Biochemist: Which surface of the target, bacterial shikimate kinase, does this 68-residue minibinder cover?

Target sequence: MTVYQLTEHIFLIGFMGVGKTSTARNLSRQLGVREYDTDRLIVQQQEREISAIFAQQGEEAFRQMETDLLDELKSYSPSIIACGGGMVLREENVRKMKEQGKILLLLAAPETIYEHVKDSTNRPLLAGRMNVGAIAELMGEREPRYQAAADLKVETDGMIPREVAEKVIGILRENGSVTVS

Starting binder sequence: METEEERRERRRRRADMMLDLADSVEDQIGNPGDRERFLRMLELAAEVASGGDSESLYAEFLRVLNER

In silico complex, binder last:
């Protein structure tokens, strides 16, 4: 039986729908380490849904909670951390994340995202409301920030979550974030 | 008095916030109805970014988000 050790945090980032949560769970199971989700941790700590935090305290307060969480994570054992989509948009957060581990970007082709949206509707009018150009603009504003923040990148197209996790483990072993005892 | 550039930035910030809220519930989606709700949230964020009625669209977004 292979025993893995994670030597640092691995922060998963990527556009919504790329499979951050399923990949994190698969990595946790295969590596025998804890996994966390930054949005869930904040909800648990604040005892309020994120939408309520935004409504009651505003977006900047939530962004500061994300930054403060990164300080708290320094005391955690090396873990898999699935990050909210806005986490790497603040330069301070990127610095704090890199002090504690590696940022791993999960990539999917725009076609994969589009097929995800298209397959989910039985309403042609909804497809017309979902302007592909507007979605691409939202993704495009974030993509350079994701790419700039990432230490490691993994293309996920055509792979199931178990296969993505296996590929990630291989990369992490090569870079020293995962060792075999 | 809000300039045109400030209005565009406000719309952009609102759409980014909506995307982050949608992302925050992605890990809770386990059935087809939840997936449809998730995609509707993305659609509303895109409409805000495109210059739609930000307050009305955000109110609908919050309704969809809280409809578990």
């Amino acid at each position: 039986m292979t025993v893995y050790q994670l030597t640092e945090h691995i922060f998963l980032i990527g556009f919504m729908g790329v499979g951050k949560t399923s990949t994190a769970r698969n990595l946790s199971r295969q590596l025998g380490v804890r996994e966390y989700d930054t949005d869930r941790l904040i909800v648990q700590q604040q005892e309020r849904e994120i939408s309520a935090i935004f409504a009651q305290q505003g977006e900047e307060a939530f962004r500061q909670m994300e930054t403060d969480l990164l300080d708290e994570l320094k005391s955690y054992s090396p873990s898999i951390i699935a990050c909210g989509g806005g986490m790497v948009l603040r330069e301070e957060n990127v610095r704090k994340m890199k002090e504690q581990g590696k940022i791993l970007l999960l990539l999917a082709a725009p076609e994969t995202i589009y097929e995800h949206v298209k397959d989910s509707t039985n309403r042609p009018l909804l497809a017309g409301r979902m302007n592909v150009g507007a979605i691409a603009e939202l993704m495009g504003e974030r993509e350079p920030r994701y790419q700039a923040a990432a230490d490691l990148k993994v293309e996920t197209d055509g792979m199931i979550p178990r296969e993505v996790a296996e590929k990630v483990i291989g990369i992490l072993r090569e870079n020293g974030s995962v060792t075999v005892s | 008095m809000e300039t045109e550039e400030e209005r565009r930035e406000r719309r952009r910030r609102r759409a980014d916030m909506m995307l982050d809220l949608a992302d925050s519930v992605e890990d809770q989606i386990g059935n087809p109805g939840d997936r449809e709700r998730f995609l509707r949230m993305l659609e509303l964020a895109a409409e805000v970014a495109s210059g739609g009625d930000s307050e009305s669209l955000y109110a609908e977004f919050l309704r969809v988000l809280n409809e578990r």

Structural biologist: A patchwork of nonpolar side chains, glycine-rich loops and charged groups. All structures and binding outcomes here are computed, not measured. Binder Leu19 and Ala22 on helix 1, with Phe38 and Leu42 on helix 2, surround target Met16. Binder Asp16, Asp20 and Asp23 form salt bridges among target Arg142, Arg63 and Lys20.

Biochemist: What does R8E/M17A/L21I do in helix 1?

Structural biologist: Predicted binding is about the same, so the start remains the working design. Binder position 8 has no stable partner with either charge. Ala17 keeps methionine's contacts with target Phe54 and Glu59, suggesting that length is dispensable there. Binder Ile21 retains target Ser51 and Phe54 but loses Ile50.

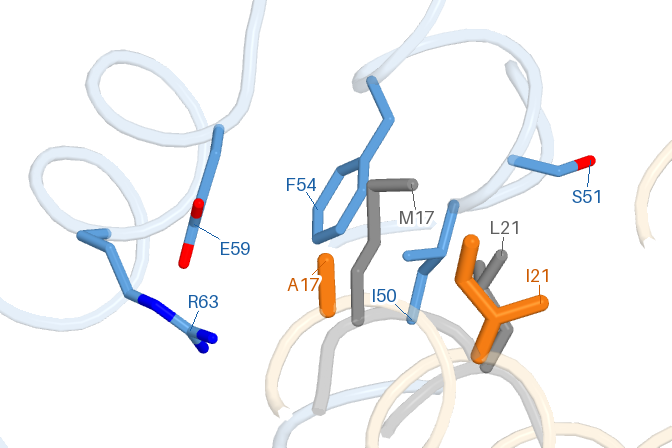
L21I and M17A, with old side chains gray and new ones orange, beside target Ile50, Ser51, Phe54 and Glu59 in blue. Only one of the repeated predictions is pictured each time, with dashes for its possible hydrogen bonds; the discussion ignores those that don't recur across predictions.

Biochemist: And L21I/S24A?

Structural biologist: It comes out level in the prediction and is set aside. Binder Ala24 adds target Ile50 to serine's contact with Asp39, while binder Ile21 keeps only Phe54 and binder Asp27 leaves target Thr21.

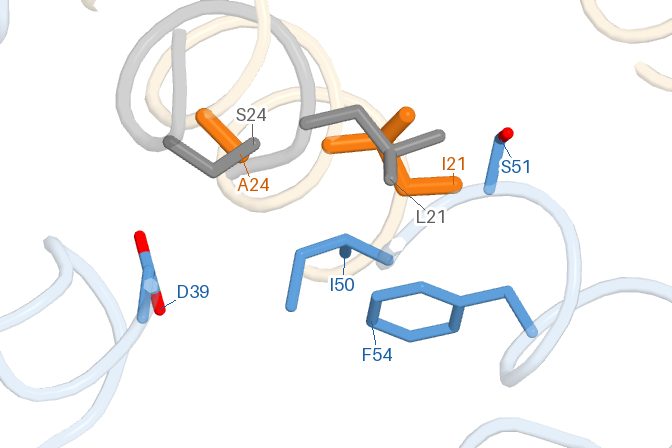
L21I and S24A near target Asp39, Ile50, Ser51 and Phe54.

Biochemist: What about D20S/L21I?

Structural biologist: Modelled binding hardly changes, and the working design stays. Binder Asp20 forms salt bridges with target Arg63 and Arg142 and hydrogen-bonds to the Gly86 backbone, but lies near acidic Glu59. Serine hydrogen-bonds to both arginines, perhaps giving up attraction and repulsion in similar measure.

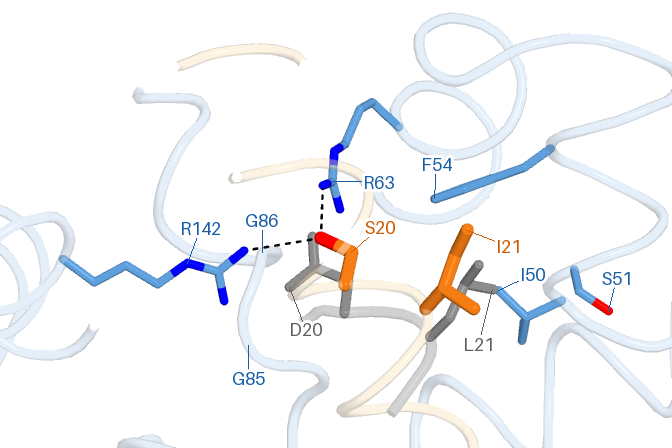
D20S and L21I with target Phe54, Arg63, Gly86 and Arg142.

Biochemist: How does A15G/E26R fare?

Structural biologist: This variant underperforms in silico, with no reliable placement on the target. Glycine may loosen helix 1, and arginine replaces a glutamate that hydrogen-bonds to the backbone of target Gly17. Either could be responsible.

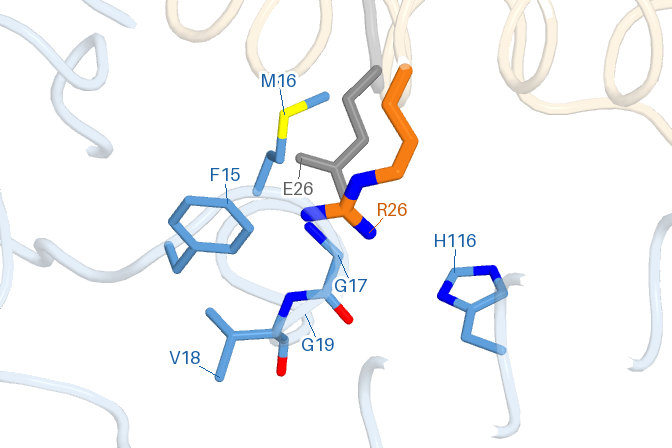
E26R, laid onto the earlier design's pose, near target Met16, Gly17 and His116.

Biochemist: What happens with A22F/E43L/A49K, spanning both helices?

Structural biologist: It is predicted to bind more weakly, and its pose is uncertain. Binder Ala22 sits against target Met16, where a ring may not fit. However, binder Glu43, against target Arg129 and Met130, and Ala49, grazing target Leu138, change too.

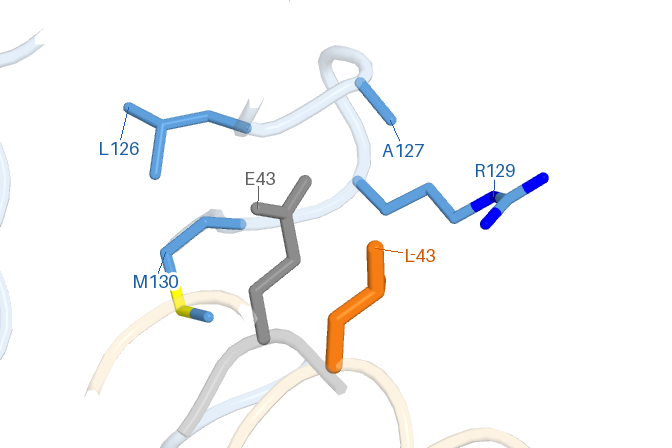
E43L beside target Leu126, Arg129 and Met130.

Biochemist: And L21I/D23E?

Structural biologist: The modelled interface improves, and this becomes the working design. Binder Glu23 keeps aspartate's contact with target Met16, its Lys20 salt bridge and its Gly85 backbone hydrogen bond, and also reaches Gly84. Extra length may help, since the earlier Ile21 variants come out level, but neither mutation is tested alone.

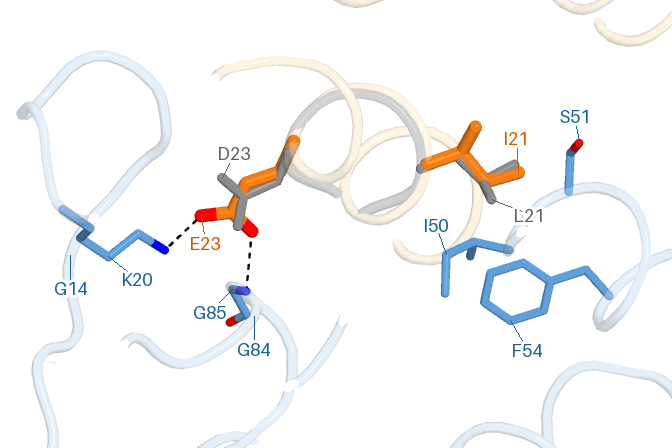
D23E and L21I with target Lys20, Phe54, Gly84 and Gly85.

Biochemist: What does Q28K/A46V do?

Structural biologist: It comes out behind in the prediction. Binder Lys28 gains a salt bridge to target Glu49, but on helix 2, Val46 trades alanine's contacts with target Ala134 and Leu138 for Met130. The branched side chain may shift how that helix sits.

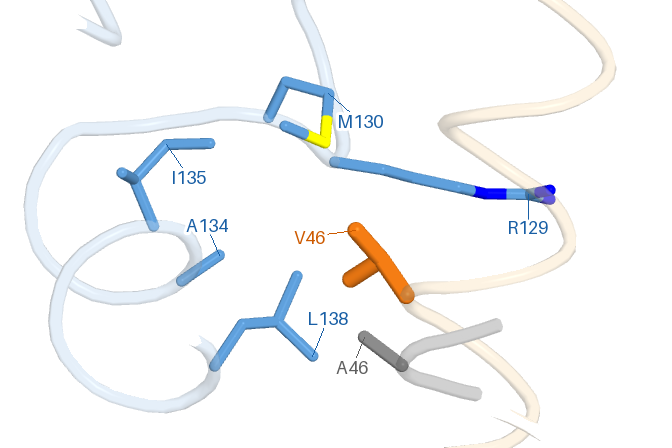
A46V among target Met130, Ala134 and Leu138.

Biochemist: How about L19D/E43Y?

Structural biologist: It is predicted to bind far more weakly, and no dependable pose emerges. Binder Leu19 nestles among target Met16, Leu138 and Arg142, so aspartate would probably bury a charge in a largely nonpolar spot. Bulky tyrosine near target Met130 may also contribute.

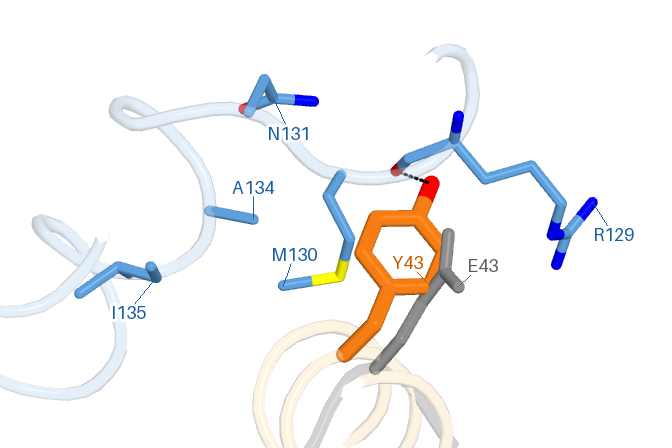
E43Y near target Met130, Asn131 and Ala134.

Biochemist: And D20W/R35H?

Structural biologist: It underperforms badly in silico and cannot be placed with confidence. Tryptophan may be too large for binder Asp20's polar niche beside target Arg63, Arg142 and Gly86. Binder Arg35 only brushes the target around His116, though its replacement could matter too.

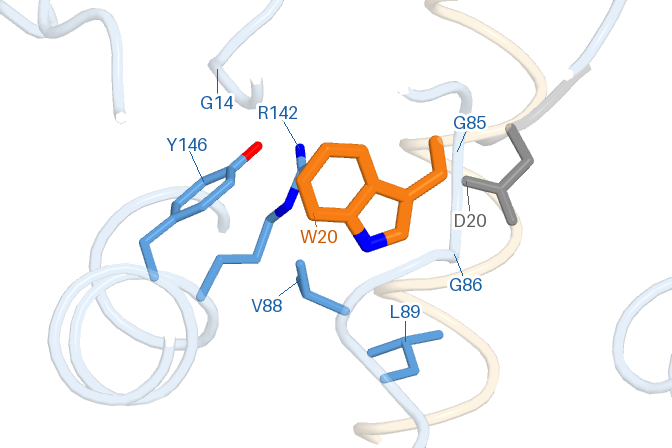
D20W beside target Gly85, Gly86, Leu89 and Arg142.

Biochemist: What of F38W/A45E in helix 2?

Structural biologist: The pair is predicted to impair binding, leaving the pose unresolved. A larger ring at binder position 38 might crowd target Met16, while Glu45 would put a charge near target Leu138.

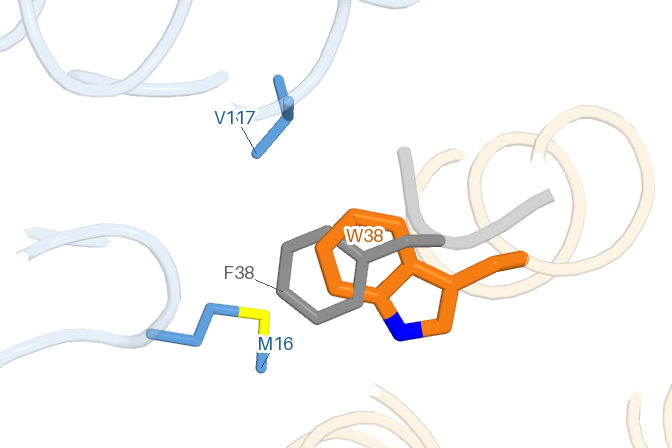
F38W with target Met16 and Val117.

Biochemist: How does E23D/L39H compare?

Structural biologist: It falls behind in the prediction, without a trustworthy pose. It shortens the binder's acid at target Lys20 and puts a more polar ring where binder Leu39 meets target Val117. The two effects cannot be separated here.

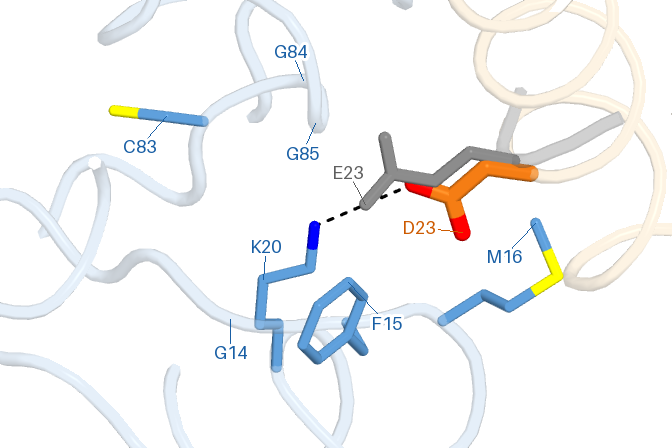
E23D near target Met16, Lys20, Gly84 and Gly85.

Biochemist: And D20S/A49V?

Structural biologist: It is predicted to bind far more tightly, and both mutations join the working design. Binder Ser20 still touches target Phe54 and hydrogen-bonds to Arg63, shedding aspartate's salt bridges but also its like-charge encounter with Glu66. On helix 2, Val49 rests against target Glu141, whereas alanine only skims Leu138. The earlier level result with D20S hints that valine matters, but the background differs, so credit stays with the pair.

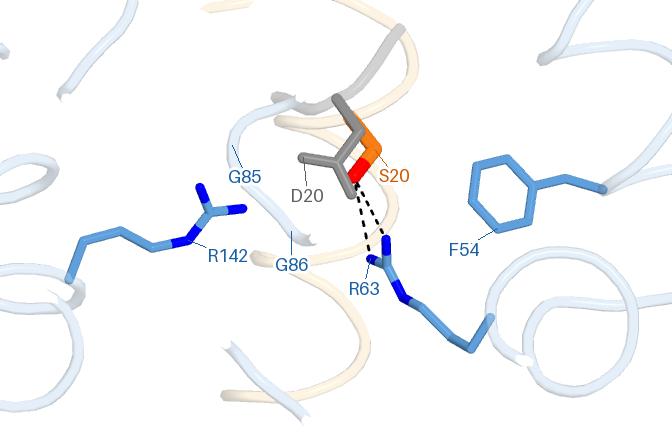
D20S with target Phe54, Arg63 and Arg142.

Biochemist: What does E26Y/Q28K/S50R do?

Structural biologist: It outperforms the working design in silico and replaces it. Binder Tyr26 lies against target Gly17 and Val117, which glutamate scarcely reaches. Binder Lys28 and Arg50 turn hydrogen bonds into salt bridges with target Glu49 and Glu137, respectively. A broad ring and complementary charges plausibly suit these sites, though their individual shares are unknown.

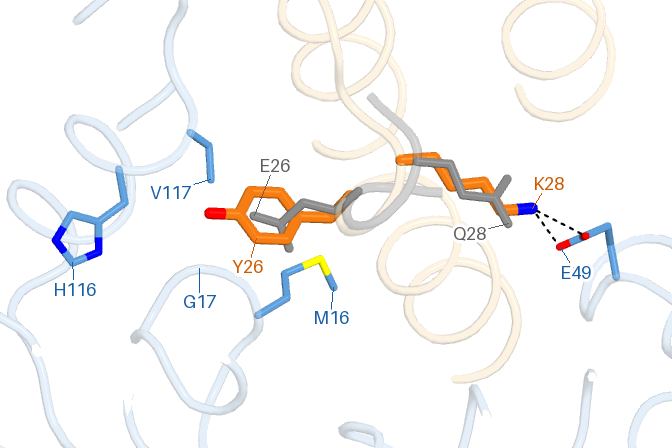
E26Y and Q28K with target Gly17, Glu49 and Val117.

Biochemist: What about F38L/L39G?

Structural biologist: The modelled interface deteriorates. Binder Leu38 keeps target Val117 but loses Met16, and Gly39 gives up leucine's contacts with target Tyr114, Val117 and Asn131. The smaller residues probably leave this patch underfilled, and glycine may also destabilize helix 2.

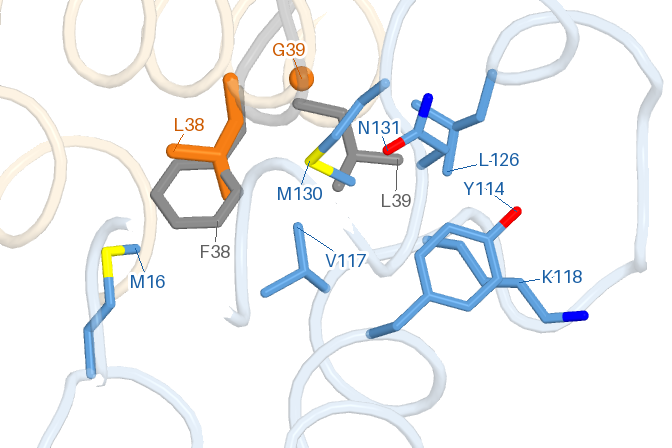
L39G and F38L near target Met16, Tyr114, Val117 and Asn131.

Biochemist: And E4P/E23D?

Structural biologist: Predicted binding is essentially unchanged, so neither mutation is kept. Binder position 4 makes no lasting contact either way. Asp23 loses target Gly84 but holds Met16, Lys20 and Gly85, suggesting that either acid serves in this background.

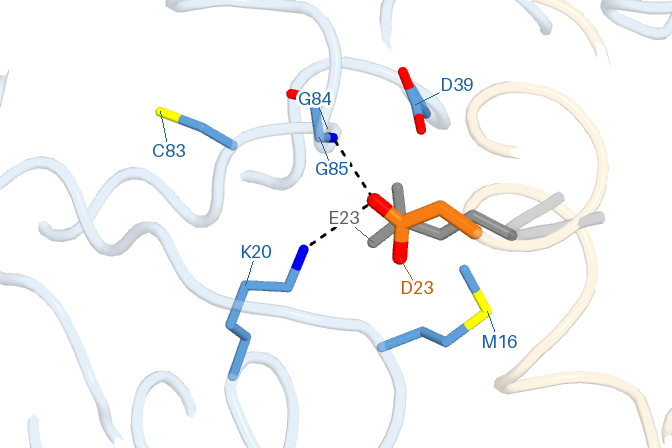
E23D beside target Lys20, Asp39, Gly84 and Gly85.

Biochemist: How does S20G/P32E/F38N fare?

Structural biologist: It comes out far behind in the prediction, with no convincing pose. Glycine removes the binder hydroxyl that bonds to target Arg63, and polar asparagine replaces the ring covering target Met16 and Val117. Both are plausible costs, and losing binder Pro32, which just grazes target Asp119, could alter helix 2.

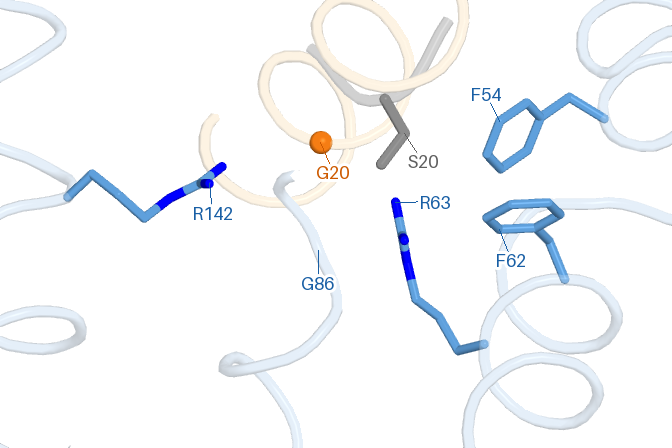
S20G near target Phe54, Arg63 and Arg142.

Biochemist: Which design is best overall?

Structural biologist: The one carrying D20S/L21I/D23E/E26Y/Q28K/A49V/S50R. It is predicted to bind far more tightly than the start, with a confidently modelled interface.

Final binder sequence: METEEERRERRRRRADMMLSIAESVYDKIGNPGDRERFLRMLELAAEVVRGGDSESLYAEFLRVLNER

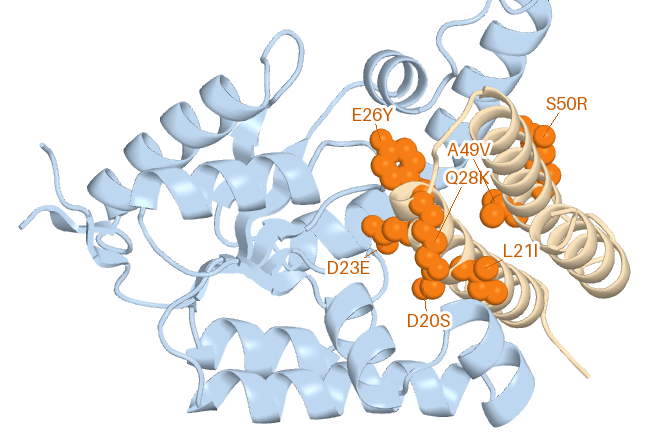
The whole final complex, with the target pale blue, the binder pale orange and side chains that differ from the start as orange spheres.

Biochemist: So what does this target want from a binder?

Structural biologist: The predictions favor nonpolar cover over target Met16, Val117 and Leu138, supplied by binder Leu19, Phe38, Leu39 and Leu42, with small alanines at 22 and 46 and Tyr26 alongside. Binder Met17 and Ile21 cover target Phe54, though those positions appear tolerant.

Among the polar contacts, they favor an acid at binder position 16 for target Arg142 and Arg145, another at 23 for target Lys20, and a small hydrogen-bonding residue at 20 for target Arg63. Further out, the preferred combinations set binder Lys28, Val49 and Arg50 against target Glu49, Glu141 and Glu137, respectively.

They disfavor variants with charge at binder position 19 or 45, added bulk at 20, 22 or 46, smaller or polar residues at 38 and 39, tryptophan at 38, or glycine within the helices. Each warning is an inference from mutations made in combination.